Target, a 4-oxalocrotonate tautomerase domain-containing protein from Acinetobacter: MLKVSICECRTRKEELEKALTNQIAELVNKFEIETGVNVRDIYLNFTDVSEIDRPDKYVFTSVTVRTLESD

Starting antibody Fv: VH: EVQLQESGAELVRPGTSVKMSCKAAGYFFTYYTMGWVKQRPGHGLEWIGDIDPGDGKINYNEKFKGKATLTADTSSSTAYMQLSSLTSEDSALYYCARGLYLTPGAFAYWGQGTLVTVSA VL: DIVMTQSPASLSASVGETVTITCRASENVKSELTWYQQKQGKSPQLLVYNAYFLQEGVPSRFSGSGSGTQFSLKINSLQPEDFGSYYCQHDKSLPYTFGTGTKLEIK

In silico complex, binder last:
């Protein structure tokens, strides 16, 4: 059951997306400036931990970064 | 690390102009908006405006239109602010400040400030 | 222009106490509110953006809350380095405006 309205959930999701983008941009830019290696992709991995009587549960587990080799 | 190095203090006469600089390092200069903020004792912090070095878009606080002119030089990674027709009200500490990637109004990194003193 | 009003204007507290600083906007700014700390003689430093999100490197004893017109910055278990001035600022619309400031002093 949602703890907030559907409209509030959409607003909170947009805020989360903005915050994640801002934080990822800072980390990626620091990495690229310091190493000279370009980041191509970032993958966010979630694991399905749903149970028979509690469906729709996922947990963030890890991040995978794909880079382009530097010169 | 992100660094914003501002130009040195200015002692200037009323009616003149001053141009200060903000040299950016440690990030891709054209990816982020650069803001400018005025601080005077007793008057707090005032947003002057910002410039996007990537596309050259400038926003001014209406209060500072005609007073402040913002420019940026991408080849030197330097933002500039010129103040014109100086009066004693312009005596202040002026910061450049860099926004976040999608939140340009959240100033994550600040220069050390340029002190402008307008004296007859 | 949206007017940002902070309270209290000044506050005395001891190391180890928990304090709350509030910020009120004259119009609805949603969650588009940022908190800064400024120590004497230094540049402001971003603490919280989007009302809730802690900037990298900011201790977890800081937290932001609120939306719309009423916002708070809470500092748990004050440390000696937390004394200074605190400002809120909205970025909902142009011009961005800052709060009147709160000076946090050691008791």
């Amino acid at each position: 059951m949602l703890k907030v309205s559907i409209c509030e959930c959409r607003t909170r999701k947009e805020e989360l997306e903005k915050a994640l983008t801002n934080q990822i941009a800072e980390l990626v830019n620091k990495f690229e400036i310091e190493t000279g290696v370009n980041v191509r992709d970032i993958y966010l991995n979630f694991t399905d931990v749903s149970e028979i009587d509690r469906p729709d549960k996922y947990v963030f587990t890890s991040v995978t970064v794909r880079t382009l080799e530097s010169d | 690390e992100v660094q914003l190095q501002e130009s040195g203090a200015e002692l200037v006469r009323p009616g003149t102009s001053v141009k200060m600089s903000c040299k950016a390092a440690g990030y891709f200069f054209t990816y982020y908006t650069m803001g400018w903020v005025k601080q005077r004792p007793g008057h707090g912090l005032e947003w002057i405006g910002d410039i996007d070095p990537g596309d050259g878009k400038i926003n001014y606080n209406e209060k500072f239109k005609g007073k402040a002119t913002l420019t940026a030089d991408t080849s030197s990674s330097t933002a500039y602010m010129q103040l014109s027709s100086l009066t004693s009200e312009d005596s202040a500490l002026y910061y450049c400040a860099r926004g976040l990637y999608l939140t340009p109004g959240a100033f994550a990194y600040w220069g050390q400030g340029t002190l402008v003193t307008v004296s007859a | 222009d949206i007017v940002m009003t902070q309270s209290p204007a000044s506050l005395s507290a001891s190391v180890g106490e928990t304090v709350t600083i509030t910020c009120r906007a004259s119009e609805n700014v949603k969650s588009e509110l940022t908190w800064y700390q400024q120590k004497q003689g230094k540049s402001p430093q971003l603490l919280v953006y989007n009302a809730y999100f802690l900037q990298e490197g900011v201790p977890s004893r800081f937290s932001g809350s609120g939306s719309g017109t009423q916002f708070s910055l809470k500092i748990n278990s004050l440390q000696p380095e937390d004394f200074g001035s605190y400002y809120c600022q909205h970025d909902k619309s142009l011009p961005y405006t800052f709060g009147t400031g709160t000076k946090l002093e050691i008791k």

The site is a helical surface running from Thr11 to Ile33 of the target. At the start, CDR-H3 gathers around Asn22, with H:Arg98 forming a salt bridge to Glu26. CDR-H1 lies by Glu32 and Ile33, while the light chain meets Glu15, Ala19 and Gln23.

H: and L: mark the antibody's heavy and light chains, each numbered sequentially, and target residues have no prefix. All structures here are computed models, and every binding outcome is a prediction from them, not a measurement. Each design is built on and compared with the reference, the best design so far.

## Design 1

What does L:E32I do in CDR-L1?

Predicted affinity decreases. L:Glu32 only grazes Lys18, and isoleucine makes no lasting contact. Even a loosely placed carboxylate may offer the lysine a useful attraction that a hydrocarbon cannot.

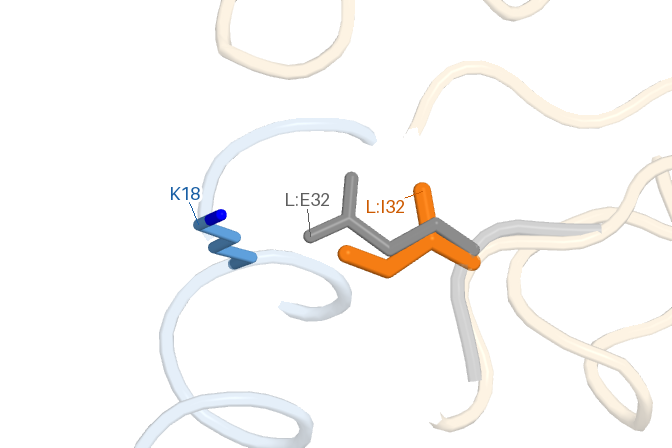
L:E32I near Lys18, with the old side chain gray, the new one orange and target residues blue. Throughout, dashed lines are the polar contacts of just the one model drawn; the text goes by what most predictions agree on, which may be fewer bonds.

## Design 2

How do H:Y101R in CDR-H3 and L:Y49F in the framework fare together?

The pair is predicted to impair binding. H:Arg101 keeps the backbone hydrogen bond to Asn22 and the packing on Ala25, but loses Thr21. L:Phe49 packs on Ala19, Asn22 and Gln23, yet lacks the hydroxyl to hydrogen-bond with Gln23. Either loss could be responsible.

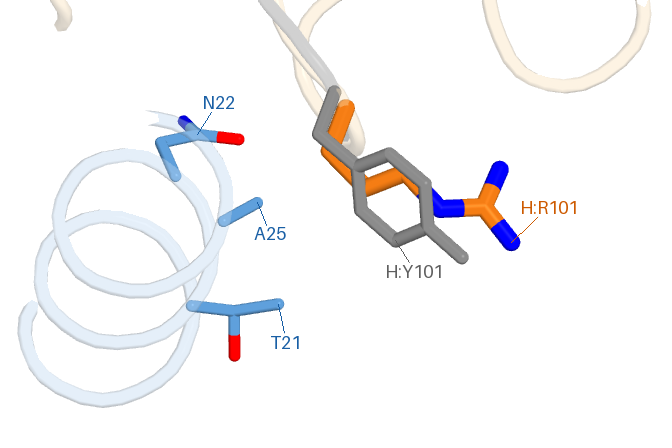
H:Y101R with Thr21, Asn22 and Ala25.

## Design 3

What follows from H:F28Y in CDR-H1?

This design is predicted to bind more tightly and becomes the reference. Phenylalanine packs on Glu32 and Ile33, whereas tyrosine packs on Asn29 and Ile33 and hydrogen-bonds to Glu32. A ring with a polar tip seems to suit this mixed surface.

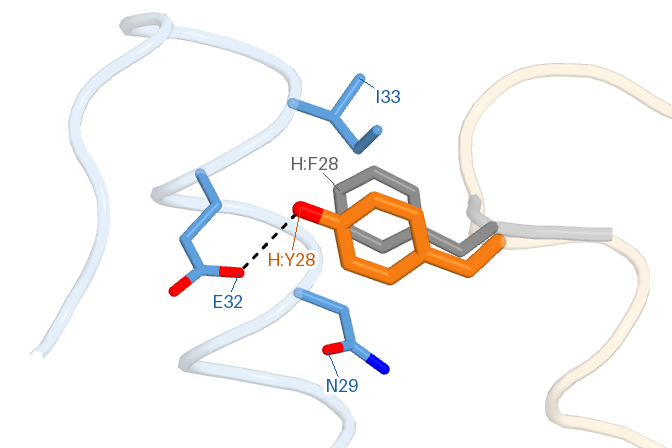
H:F28Y with Asn29, Glu32 and Ile33.

## Design 4

What happens with H:R98S in CDR-H3 and L:Y49D in the framework?

Predicted affinity decreases sharply, and the complex cannot be modeled reliably. Serine cannot replace the arginine's salt bridge to Glu26, and aspartate lacks the ring that covers Ala19 and reaches Gln23. Both are plausible causes, but their shares are unknown.

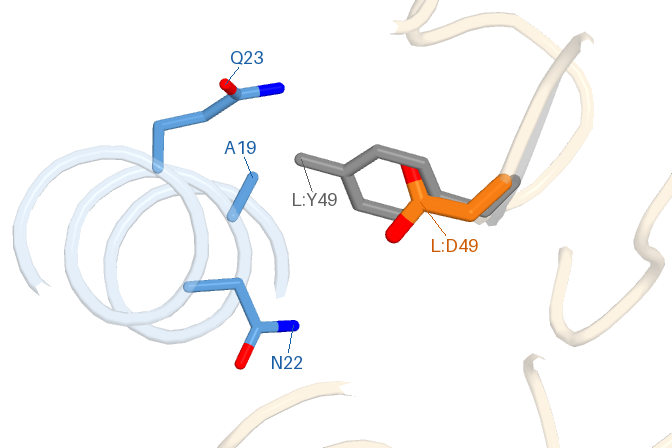
L:Y49D with Ala19, Asn22 and Gln23.

## Design 5

How does CDR-H1 respond to H:G26W with H:Y28K?

The design is predicted to bind more weakly. Where glycine only brushes Ile33, H:Trp26 packs on it and makes a backbone hydrogen bond to Asn29. H:Lys28 forms a salt bridge with Glu32 but gives up the tyrosine's packing. The new contacts may not repay that loss, or replacing glycine may strain the loop.

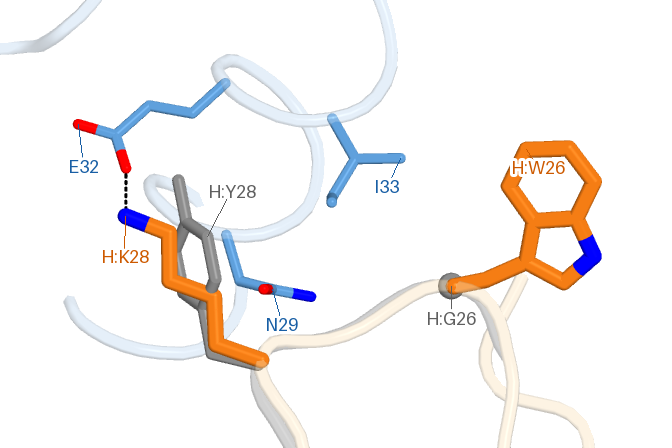
H:G26W and H:Y28K with Asn29, Glu32 and Ile33.

## Design 6

What is the effect of L:Y52R in CDR-L2?

Predicted affinity is essentially unchanged, so the reference stays. The tyrosine's hydrogen bond to Glu15 becomes a salt bridge, but the arginine also packs against the target's Arg12. Repulsion between these like charges may offset the gain.

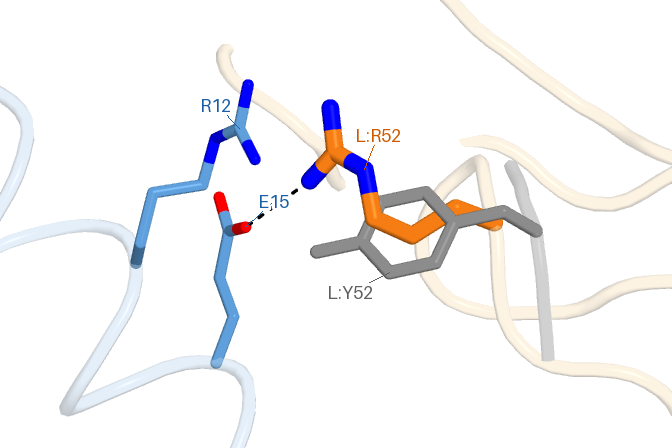
L:Y52R with Arg12 and Glu15.

## Design 7

What comes of combining H:L102N in CDR-H3 with L:Y49R?

Together they are predicted to impair binding severely. H:Asn102 retains the backbone hydrogen bond to Asn22 but loses the leucine's packing on Lys18 and Thr21. L:Arg49 still hydrogen-bonds to Gln23 but no longer packs on Ala19. Since these bonds survive, lost nonpolar contact is the likely cost.

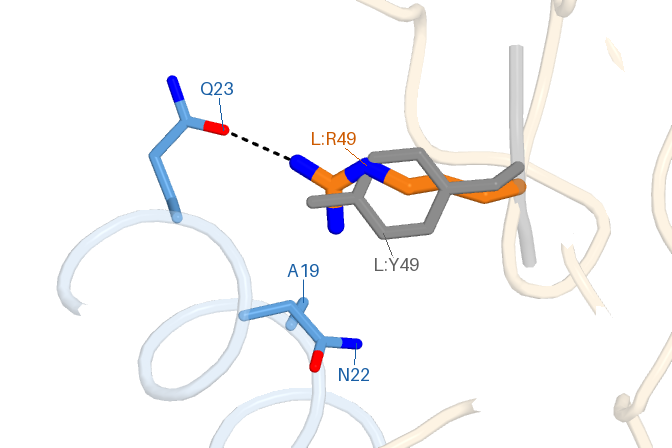
L:Y49R with Ala19, Asn22 and Gln23.

## Design 8

Where do H:Y28L and L:Y52N leave the design?

Predicted affinity decreases. H:Leu28 scarcely reaches Asn29 and loses Glu32 and Ile33, while L:Asn52 drops the hydrogen bond to Glu15. Both replacements are shorter than tyrosine and probably fall short of their partners.

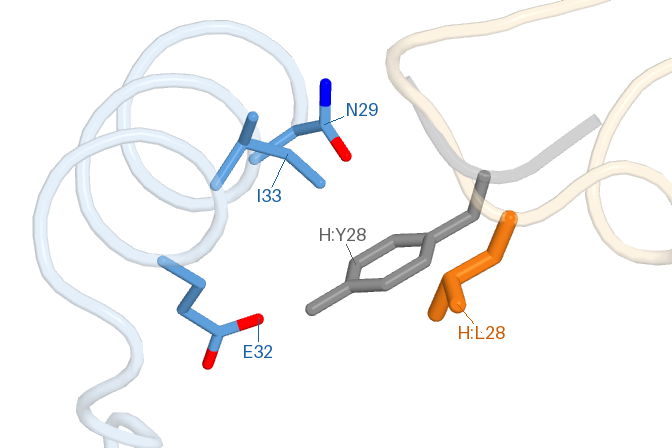
H:Y28L with Asn29, Glu32 and Ile33.

## Design 9

How does H:Y28H perform alongside H:L102I?

Predicted binding stays about level, and neither substitution is kept. Histidine, another ring with a polar edge, preserves the packing on Asn29 and Ile33 and the hydrogen bond to Glu32, adding a backbone bond to Asn29. Isoleucine reproduces the leucine's contacts with Lys18, Thr21 and Asn22. Each appears to be a fair stand-in.

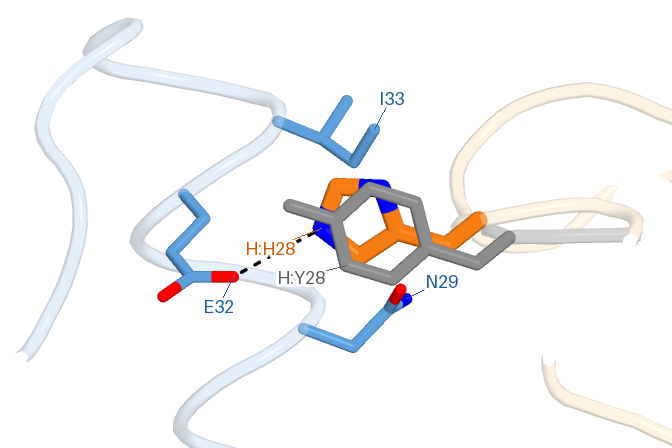
H:Y28H with Asn29, Glu32 and Ile33.

## Design 10

What does H:Y101S do on its own?

The design is predicted to bind much more weakly. Serine keeps the backbone hydrogen bond to Asn22, but the packing on Thr21 and Ala25 disappears. This single substitution points to the large ring, lying across small target side chains, as a major contributor.

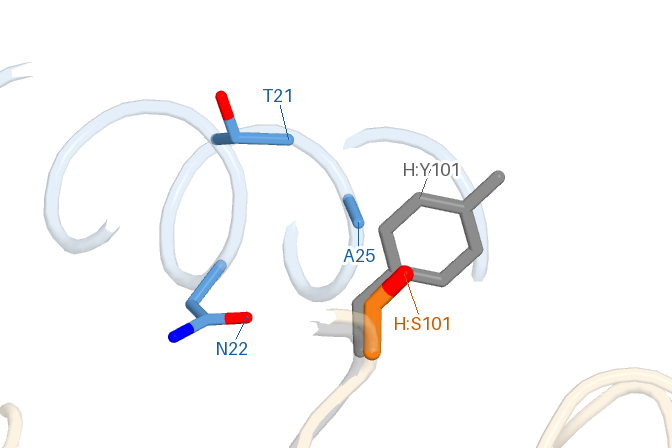
H:Y101S with Thr21, Asn22 and Ala25.

## Design 11

What is the result of H:Y28N?

It is predicted to impair binding. Asparagine makes only glancing contact with Asn29, losing Ile33 and Glu32. New hydrogen bonds from H:Gly26 to Asn29 and H:Tyr109 to Glu26 do not compensate. Polarity seems insufficient here without a ring's reach and surface.

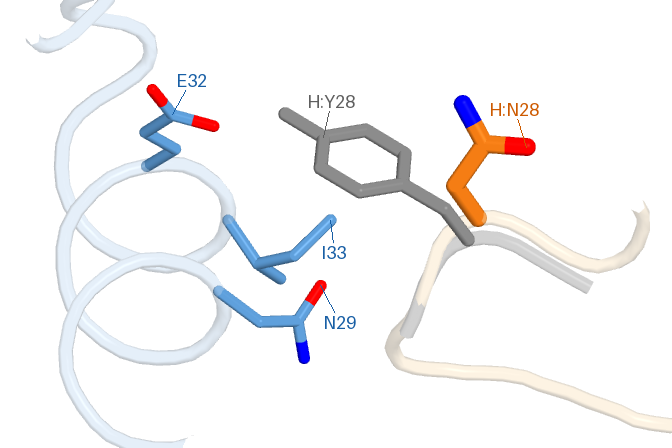
H:Y28N with Asn29, Glu32 and Ile33.

## Design 12

How do H:L102W and H:Y109N, both in CDR-H3, affect the design?

Predicted affinity decreases. Tryptophan holds on to Thr21 and the backbone bond to Asn22 but loses Lys18, perhaps because its bulk fits poorly. H:Asn109 gives up the tyrosine's faint contact with Glu26 and may also contribute.

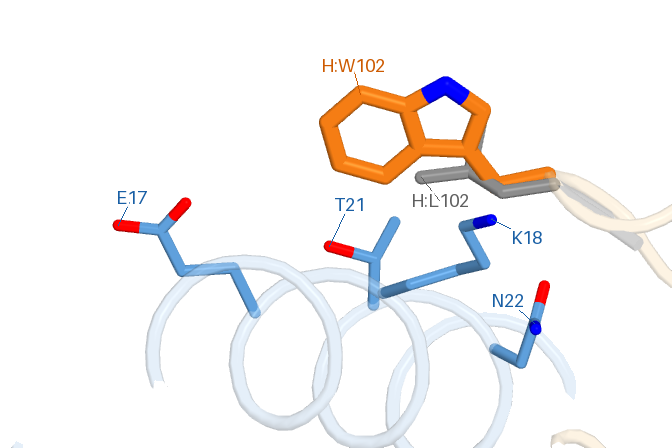
H:L102W with Glu17, Lys18, Thr21 and Asn22.

## Design 13

What does L:F53Y bring to CDR-L2?

There is no appreciable change in predicted affinity, and the reference stands. Both rings pack on Ala19, and the added hydroxyl finds no hydrogen-bond partner on the target.

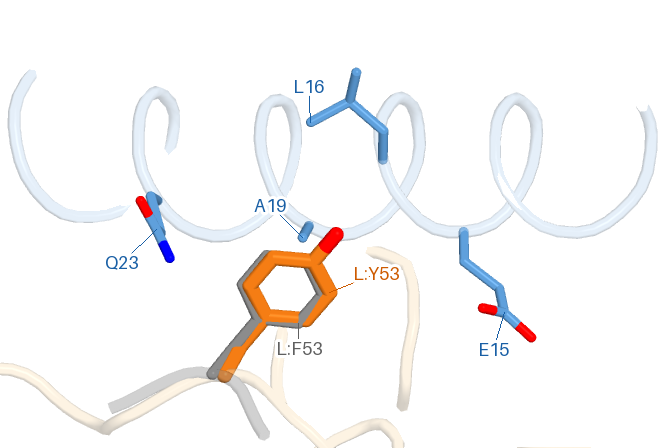
L:F53Y with Glu15, Leu16, Ala19 and Gln23.

## Design 14

What happens when H:T103S in CDR-H3 joins L:K30L in CDR-L1?

Predicted binding is much the same, so neither is carried forward. Serine's hydroxyl maintains the hydrogen bond to Asn22, suggesting that threonine's methyl is dispensable. Neither lysine nor leucine at L:30 engages the target consistently.

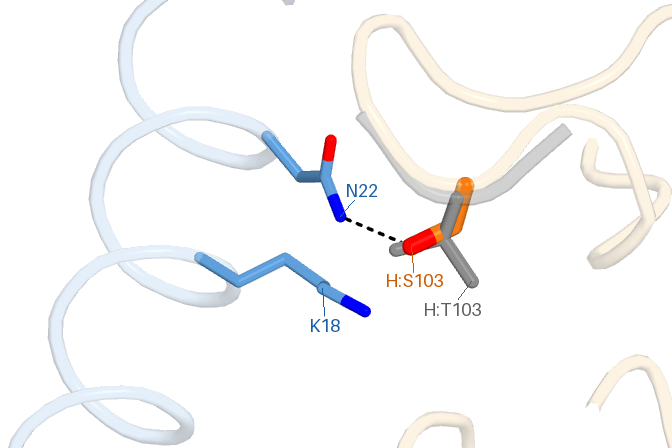
H:T103S with Lys18 and Asn22.

## Design 15

How does H:L102V fare with L:N50L in CDR-L2?

The pair is predicted to improve binding, giving a new reference. Valine keeps the leucine's contacts with Lys18, Thr21 and Asn22. Where L:Asn50 only skims Glu15 and Lys18, L:Leu50 packs on Lys18 and Ala19. H:Thr103 also gains a backbone bond to Asn22. Better coverage of the lysine's hydrocarbon stem and the alanine is a plausible cause, though neither substitution is tested alone.

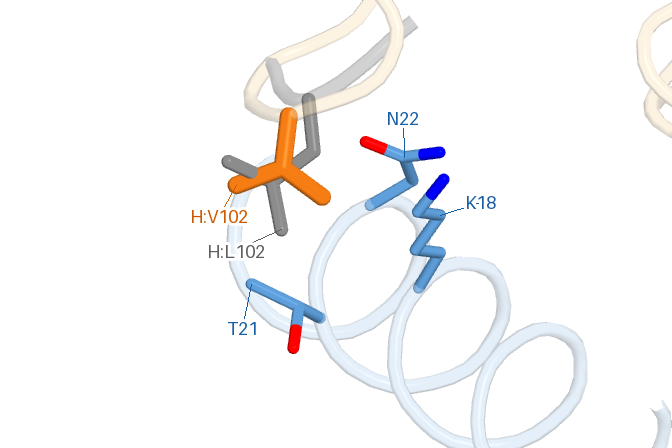
H:L102V with Lys18, Thr21 and Asn22.

## Design 16

What follows from H:Y101G?

Predicted affinity decreases steeply, and no dependable bound arrangement emerges. Glycine has no side chain to cover Thr21 and Ala25, and its flexibility may also loosen the backbone that bonds to Asn22.

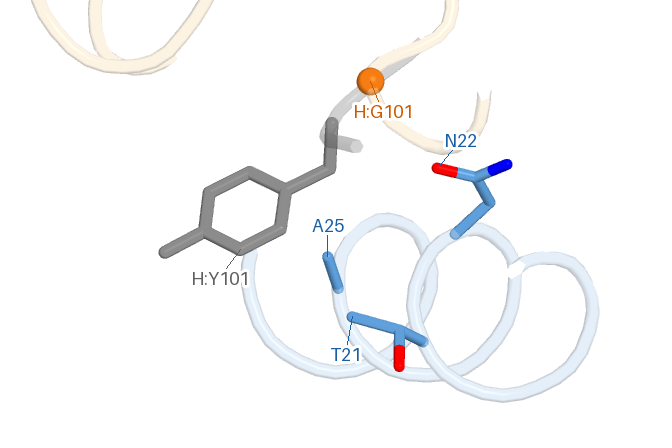
H:Y101G laid onto the reference's pose, with Thr21, Asn22 and Ala25.

## Design 17

How does CDR-H3 take H:L100F with H:V102Y?

This design is predicted to bind far more weakly. H:Phe100 adds Glu26 to the leucine's packing on Asn22, while H:Tyr102 keeps Thr21 and Asn22 but loses Lys18. Between them, the unchanged H:Tyr101 loses its contacts with Thr21, Asn22 and Ala25. The bulky neighbors probably push it out of place.

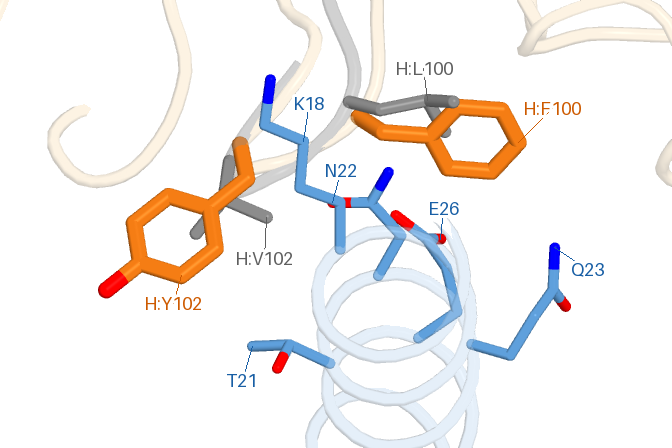
H:L100F and H:V102Y with Lys18, Thr21, Asn22, Gln23 and Glu26.

## Design 18

What do L:Y52R and L:F53Y do together?

Predicted affinity increases, and this design becomes the reference. L:Tyr52 now has only a marginal contact with Glu15, whereas arginine forms a salt bridge to it, again lying against Arg12. L:Tyr53 packs on Glu15 and Ala19 as phenylalanine does. Each substitution alone is neutral on the earlier reference, so the gain may reflect their pairing or the changes made in Design 15. The contacts do not settle which.

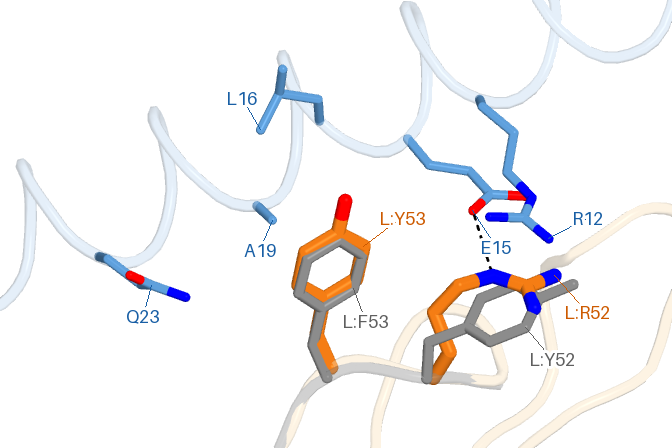
L:Y52R and L:F53Y with Arg12, Glu15, Leu16, Ala19 and Gln23.

## The final design

Design 18 is the best overall, carrying H:F28Y, H:L102V, L:N50L, L:Y52R and L:F53Y. It is predicted to bind far more tightly than the start, although its modeled interface is only moderately certain.

Final sequence: VH: EVQLQESGAELVRPGTSVKMSCKAAGYYFTYYTMGWVKQRPGHGLEWIGDIDPGDGKINYNEKFKGKATLTADTSSSTAYMQLSSLTSEDSALYYCARGLYVTPGAFAYWGQGTLVTVSA VL: DIVMTQSPASLSASVGETVTITCRASENVKSELTWYQQKQGKSPQLLVYLARYLQEGVPSRFSGSGSGTQFSLKINSLQPEDFGSYYCQHDKSLPYTFGTGTKLEIK

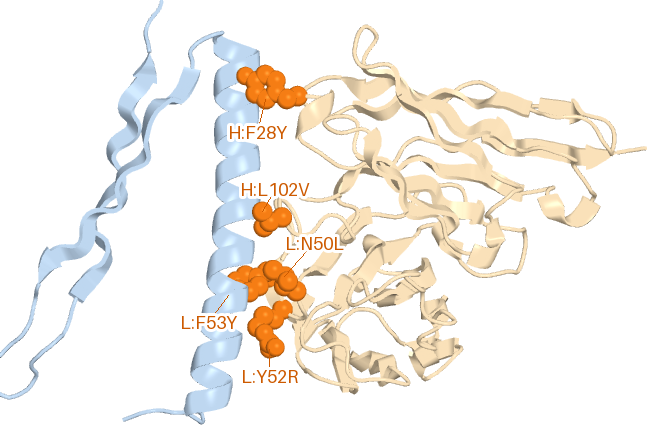
The whole final complex, with the target pale blue, the binder pale orange and side chains that differ from the start as orange spheres.

## What the target wants

At the center, the predictions favor a CDR-H3 that hydrogen-bonds to Asn22 through the backbone of H:101 and H:102 and a small hydroxyl side chain at H:103. They favor tyrosine at H:101 over Thr21 and Ala25, flanked by leucine at H:100 and a compact aliphatic residue at H:102 that reaches Lys18.

Toward Asn29, Glu32 and Ile33, they favor a ring that can hydrogen-bond at H:28, tyrosine or probably histidine. Around Ala19, the preferred set is tyrosine at L:49, leucine at L:50 and an aromatic ring at L:53. The best design also pairs H:Arg98 with Glu26, L:Glu32 with Lys18 and L:Arg52 with Glu15, though the benefit of that last arginine appears to depend on context.

The predictions argue against shrinking H:101, dropping the ring at H:28 or making L:32 hydrophobic. On evidence from paired substitutions, they also disfavor bulky rings beside H:Tyr101, asparagine at H:102, and replacing H:Arg98 or L:Tyr49. A hydrogen bond or salt bridge is seldom predicted to make up for lost packing on this surface.